A binder for this site on a cupin domain-containing protein from Oscillibacter has to cover β-strands lined mostly with nonpolar side chains while accommodating a glutamate among them. Burying nonpolar surface is generally favorable, whereas taking a carboxylate out of water is costly. The structures and outcomes described here are computed predictions, plausible but untested by experiment.

Target sequence: MSFVPEVMDFNTVEWTNVREKIRQVCYQGAQYMTCTLGEVTPGHTVGPHSHKYEQLVFIMQGEADFYVDGVPYRLGPGCMMAIAPDVEHYICAVGDVPVLNMDIFAPKRPDKPDEESDKRGAEIAAKKDYRLPSKLAESEETRANFPIFRVPYDSIKDLK

Starting design, a helical minibinder of 79 residues: SIPALKRQLRWLRNMQRGARNAIRYLDAMIARAEREGDRGDRYMGLKSARRLFEAMLQQLQQAEAEVERRLREAEARAN

Co-folded model of the target and the binder:
Amino acid sequence: MSFVPEVMDFNTVEWTNVREKIRQVCYQGAQYMTCTLGEVTPGHTVGPHSHKYEQLVFIMQGEADFYVDGVPYRLGPGCMMAIAPDVEHYICAVGDVPVLNMDIFAPKRPDKPDEESDKRGAEIAAKKDYRLPSKLAESEETRANFPIFRVPYDSIKDLK
Amino acid sequence: SIPALKRQLRWLRNMQRGARNAIRYLDAMIARAEREGDRGDRYMGLKSARRLFEAMLQQLQQAEAEVERRLREAEARAN
Repeated sequence: MSFVPEVMDFNTVEWTNVREKIRQVCYQGAQYMTCTLGEVTPGHTVGPHSHKYEQLVFIMQGEADFYVDGVPYRLGPGCMMAIAPDVEHYICAVGDVPVLNMDIFAPKRPDKPDEESDKRGAEIAAKKDYRLPSKLAESEETRANFPIFRVPYDSIKDLK
Repeated sequence: SIPALKRQLRWLRNMQRGARNAIRYLDAMIARAEREGDRGDRYMGLKSARRLFEAMLQQLQQAEAEVERRLREAEARAN
């Protein structure tokens, strides 16, 4: 019995606006995972949130400070990061190039897009400055369980 | 152009490194799930994600080979 997978071409698909300077495409065609492609333009509002799904973040373009449990990690193209269930996280795009990131959730996350979570994140951010770290903190438990993979560079232009 | 091809090659190599790191992480998480007896939807999701990065790595490797060929051609014409 043949299987014909659903195909989504990110070059032609219609993007959903999440909020100003943030848009997303959600792919729900997989059986055991949910995949999203996000575009995050510098100057966006941050949206701290958590969820019960394990998440992989993969940066394809741009530069971001990605906050996990309050600790910022500078990510660029080729960086991958695992985020444990129920750990607060958010992205802050930096520089002058939009961030393109792919997120994979496992198990499948049928409630994507999750407007209520986005609203809660915006309300939390409005009460506290999450745009840039005022103080760095590092969680050994988070790092031990969900390691962050980085491409060693200071900016996208320095890869040579 | 030669500078543009070099930027594409750097990007492709960085993406491949990321994909290999993702596979390494997923292999560890799959092994942990197996030790814990987890064969449910989470386990199947981890395996599916691993297949995605394997396919991505293969595509990136093919793209790298093509960009390397074009770069060699461009450098030969400049001489």

The first variant is Y25S/M56V. Binder Y25, in helix 1, hydrogen-bonds to target E54 and lies against target L56, M80, A82, P147 and F149; binder M56, in helix 2, rests on target F58. The pair is a large predicted loss for binding. No reliable complex emerges, perhaps because both smaller side chains leave nonpolar surface uncovered.

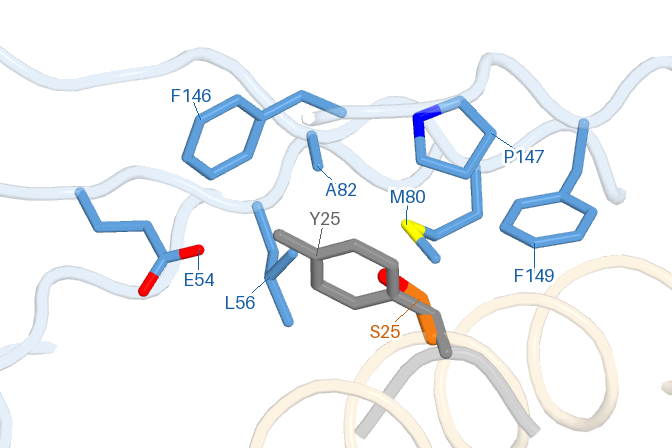
Y25S overlaid on the earlier pose, with the old side chain gray, the new one orange and target residues, including E54, L56 and M80, blue. Dashes in these pictures mark polar contacts in a single prediction; a bond that most other predictions lack is treated as absent in the text.

In N21G/R42Y, binder N21 in helix 1 initially grazes target M80 and F149, and binder R42 in helix 2 forms a salt bridge with target E54. This variant greatly improves predicted affinity and becomes the best design so far. Binder Y42 hydrogen-bonds to that glutamate and lies against it and target A106 and P107, while G21 remains in marginal contact. Binder L52 gains target M102, although binder R10 and Y25 lose target L159 and P147, respectively. Tyrosine plausibly satisfies the carboxylate while covering the neighboring loop, but glycine may also contribute.

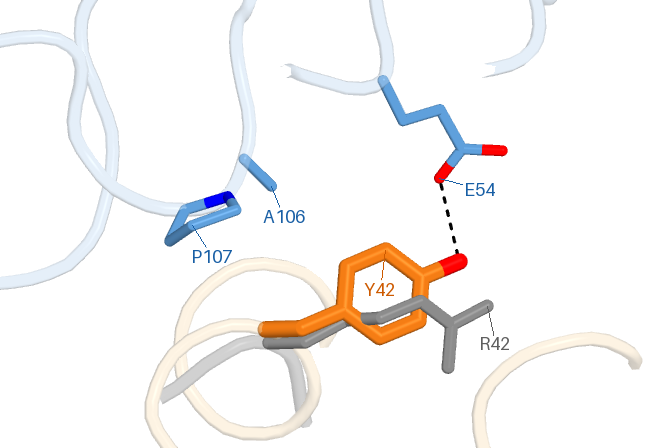
R42Y beside target E54, A106 and P107.

M15S/Y25L alters binder M15, which sits in helix 1 against target F58 and M60, and the tyrosine contacting target E54, L56 and A82. With both applied, modelled binding is much reduced. The binder has no dependable placement, possibly because serine offers little nonpolar surface and the leucine side chain cannot hydrogen-bond.

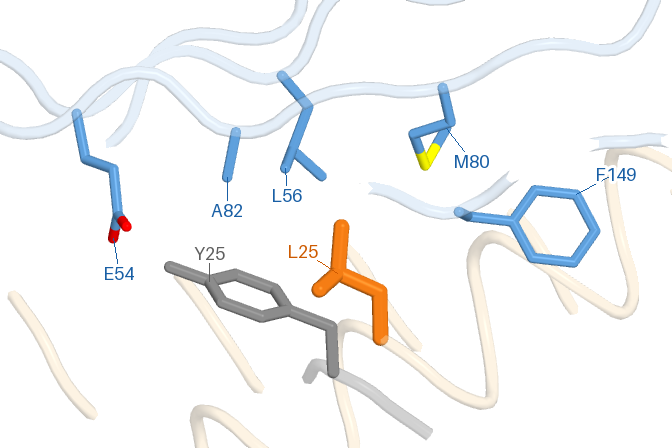
Y25L among target E54, L56, M80, A82 and F149.

Y25R/F53D replaces the same tyrosine along with binder F53, which extends from helix 2 onto target F58, M102 and I104. On this prediction, the pair would make binding far weaker. The complex is poorly defined, probably because both substitutions bring charge to largely hydrophobic surfaces.

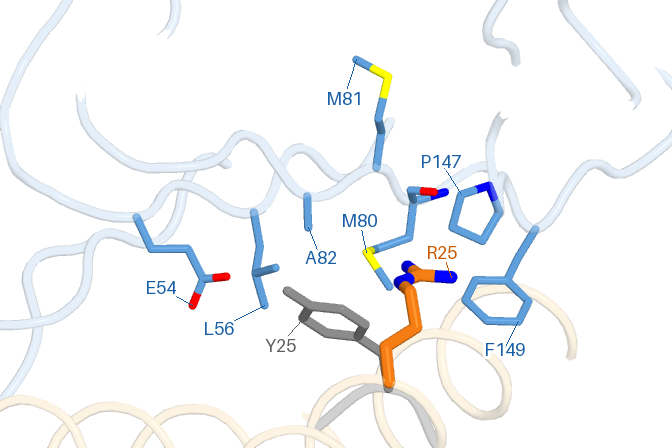
Y25R overlaid on the earlier pose, near target E54, L56, M80 and A82.

M29K/A65P changes binder M29, which brushes target E54 from helix 1, and binder A65, a helix 2 residue without lasting target contact. The model expects binding to rise, and this variant becomes the best design so far, retaining N21G/R42Y. Binder K29 forms a salt bridge with target E54, while P65 stays off the interface. Charge pairing is the likelier cause, though the substitutions are not tested separately.

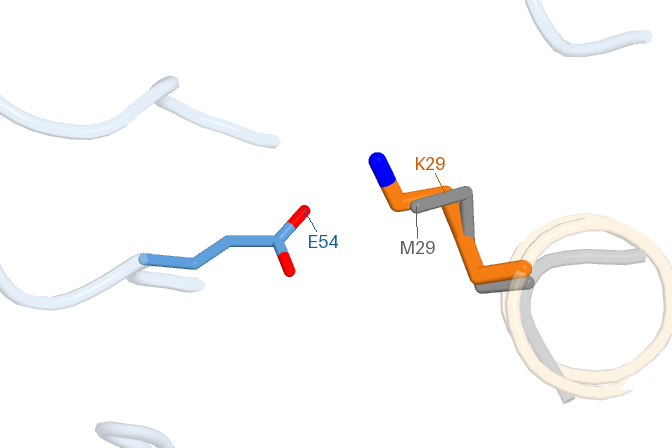
M29K beside target E54.

R10N/Q16I involves two binder residues in helix 1 that lack persistent target contacts. Relative to the best design so far, it makes the predicted interaction neither appreciably stronger nor weaker, and is not kept. Binder N10 skims target S155, binder I16 remains unengaged, and binder A22 loses target M80. Both substituted positions appear peripheral.

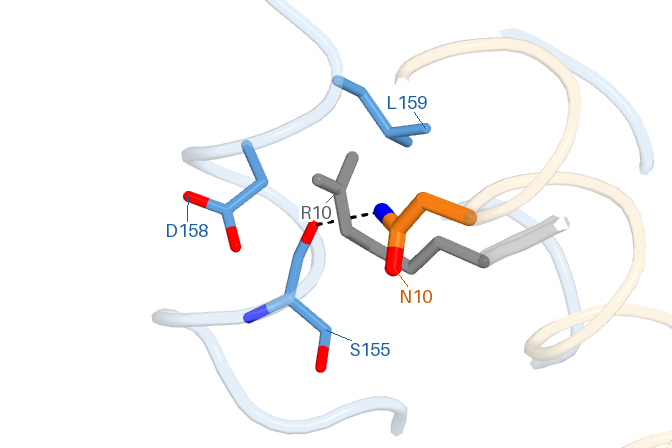
R10N near target S155, D158 and L159.

M15W/M56Y replaces two binder methionines that meet target F58, with M15 also touching target M60. The variant is a large loss for computed binding. Both aromatic residues preserve those contacts, and W15 adds target P77, but binder W11 loses its hydrogen bond to the backbone of target M60. The added bulk may displace this part of helix 1.

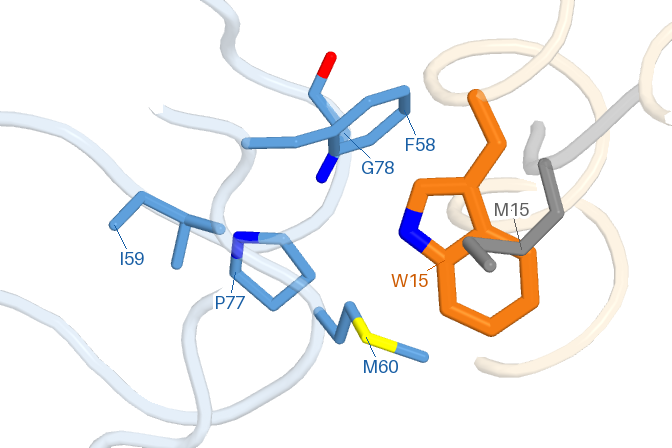
M15W among target F58, I59, M60, P77 and G78.

R51D/E54Q alters binder R51 and the binder's own E54, both in helix 2 and neither steadily touching the target. It leaves predicted affinity about as it is and is not carried forward. The new residues also make no lasting contact, which may explain the tolerance. Elsewhere, binder R10 gains a salt bridge with target D154 and binder W11 loses contact with target P77.

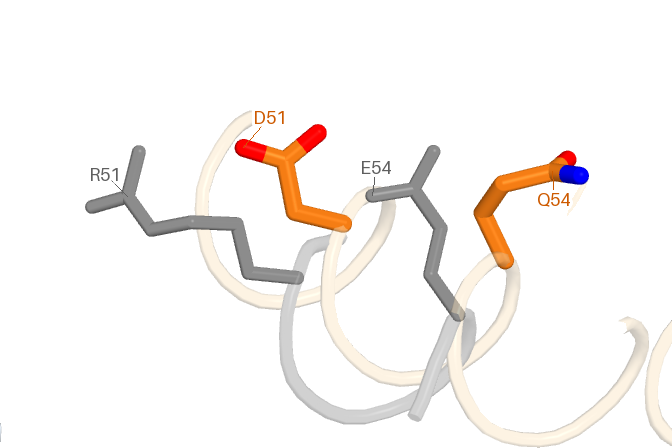
Binder substitutions R51D/E54Q, with no target residue near enough to draw.

R24K/Y25E changes binder R24, which has no regular partner on the target, and binder Y25, which engages target E54, L56, M80 and A82. With the pair applied, binding is expected to be sharply reduced. Neither new residue holds a target contact; binder M56 gains target M102, and binder W11 loses target P77. Glutamate probably fits poorly because it lacks the ring and repels target E54.

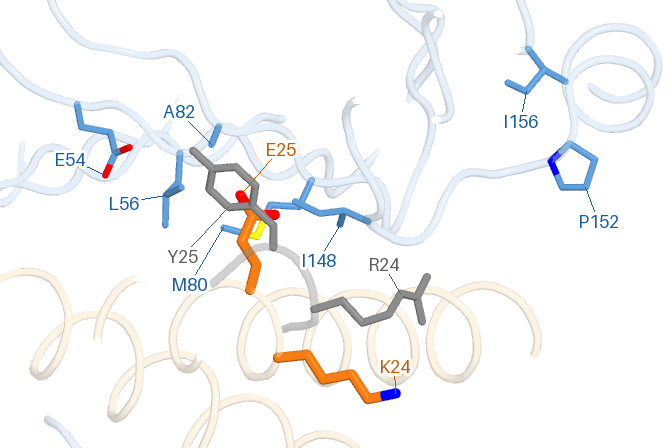
R24K/Y25E with target residues including E54, L56, M80 and A82.

M15F/G45A replaces the binder methionine on target F58 and M60, and binder G45, which lightly meets target Y32 and A106 from helix 2. As modelled, this would make binding far weaker. No convincing arrangement is found. A rigid ring may fit worse than flexible methionine, or the added methyl may crowd the target's loops.

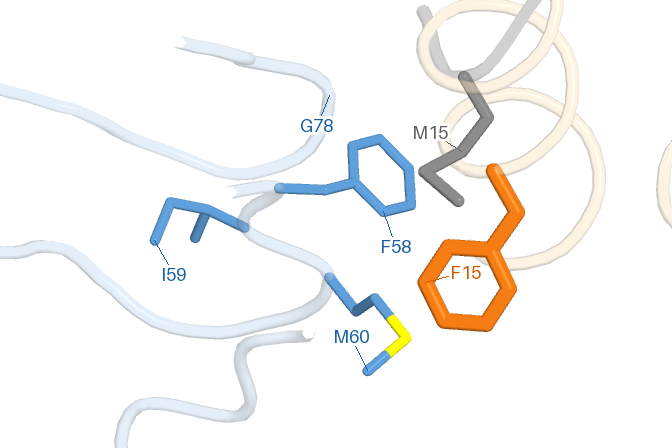
M15F beside target F58, I59, M60 and G78.

G45L/F53M alters that glycine and the binder phenylalanine seated on target F58, M102 and I104. The model expects binding to fall steeply. The binder's position becomes uncertain, which could reflect crowding by leucine, loss of aromatic packing, or both.

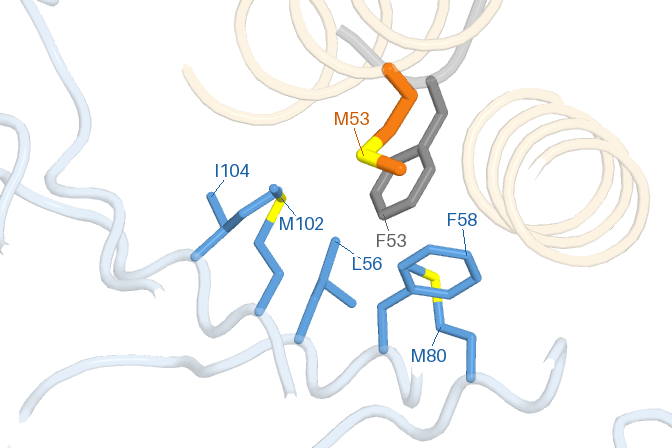
F53M among target L56, F58, M80, M102 and I104.

R17S/F53D changes binder R17, which leans on target V151 from helix 1, and the same phenylalanine. Relative to the best design so far, it makes the computed interaction much weaker. No trustworthy complex results. Aspartate facing a hydrophobic patch is the likelier cause, although shortening R17 may add to the loss.

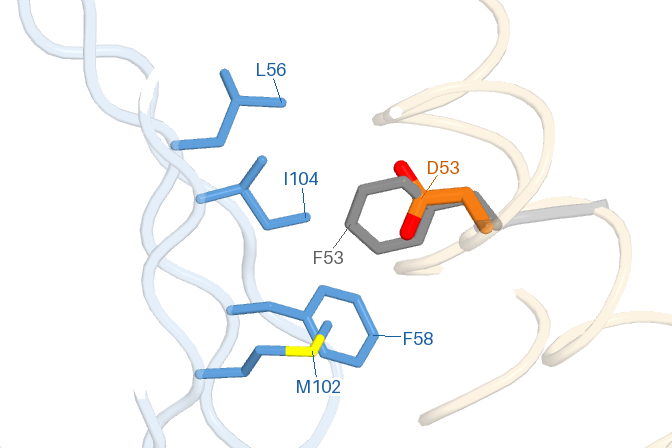
F53D overlaid on the earlier pose, facing target L56, F58, M102 and I104.

R24E/G45R replaces the unengaged binder R24 and the binder glycine next to target Y32 and A106. The combination is a large predicted loss for binding. The model cannot place the binder with assurance, possibly because arginine finds too little room against these loops.

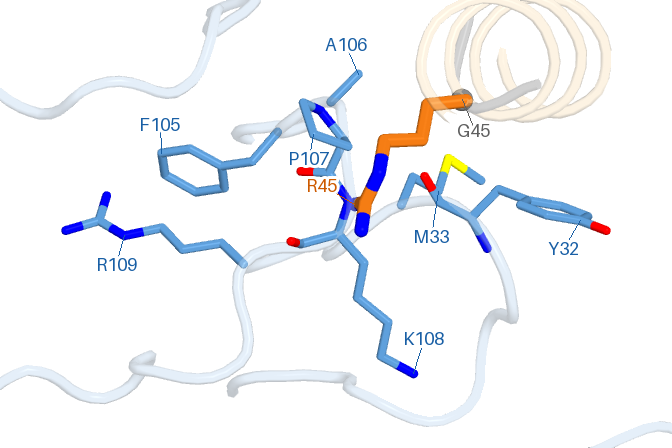
G45R overlaid on the earlier pose, near target Y32, M33, A106 and P107.

D41E/V67A falls within helix 2, where binder D41 grazes target Y32 and P107 and binder V67 has no sustained target contact. It leaves modelled affinity essentially unchanged and is not retained. Contacts stay the same, as seems reasonable for a conserved charge at the rim and a substitution off the interface.

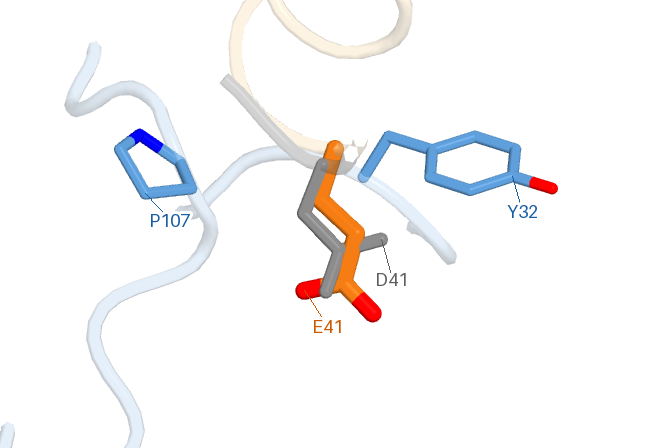
D41E beside target Y32 and P107.

G18V/K29M alters binder G18, in glancing contact with target F58, G78 and V151 from helix 1, and the binder lysine paired with target E54. With both applied, predicted binding is greatly reduced. No well-defined complex remains. Methionine cannot form the salt bridge, but earlier designs dock with M29, so crowding by valine probably contributes.

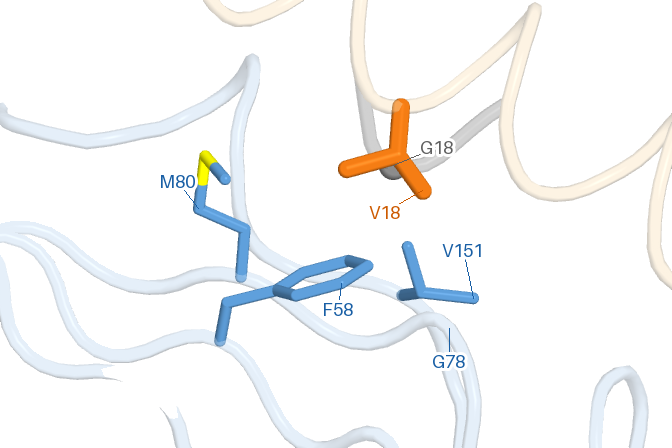
G18V near target F58, G78, M80 and V151.

G18A/K29M puts alanine at that same glycine and again replaces the lysine paired with target E54. On this prediction, it would make binding far weaker. The placement is again unresolved, suggesting that even a methyl is too large at binder position 18, though its effect cannot be separated from the lost salt bridge.

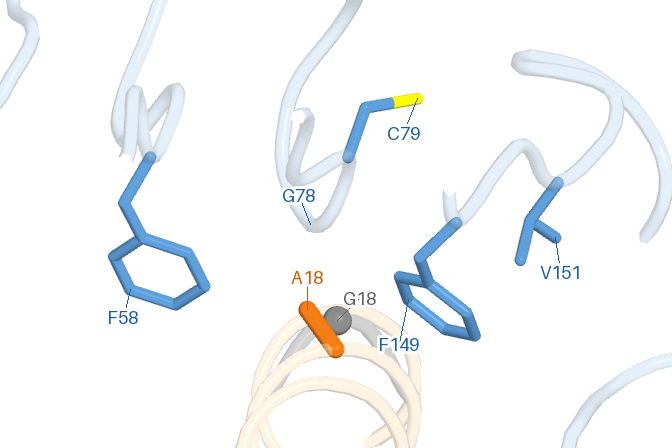
G18A near target F58, G78, C79, F149 and V151.

The best design overall carries N21G/M29K/R42Y/A65P. It is predicted to bind far better than the starting design, with a confidently modelled interface.

Final sequence: SIPALKRQLRWLRNMQRGARGAIRYLDAKIARAEREGDRGDYYMGLKSARRLFEAMLQQLQQAEPEVERRLREAEARAN

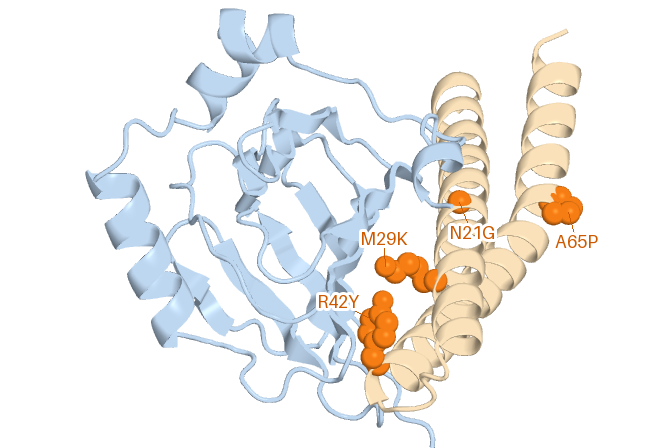
The final complex, with the target pale blue, the binder pale orange and side chains that differ from the start as orange spheres.

The predictions favor a binder that covers the target's strands with well-fitted nonpolar side chains: binder M15, F53 and M56 around target F58, binder L52 on target M33, M102 and I104, and binder A22 and L26 on target M80 and L56, respectively. They also favor surrounding target E54 with a lysine at binder position 29 and tyrosines at 25 and 42, whose hydroxyls donate hydrogen bonds while their rings cover adjacent surface. Binder W11 adds a hydrogen bond to the backbone of target M60, and glycines at binder positions 18 and 45 appear to let the helices approach closely.

The predictions disfavor replacing binder Y25, enlarging either glycine, exchanging binder M15 for serine or an aromatic residue, and exchanging binder F53 for aspartate or methionine. Because every variant pairs two substitutions, these preferences are inferences, best supported where different replacements at one position give the same outcome.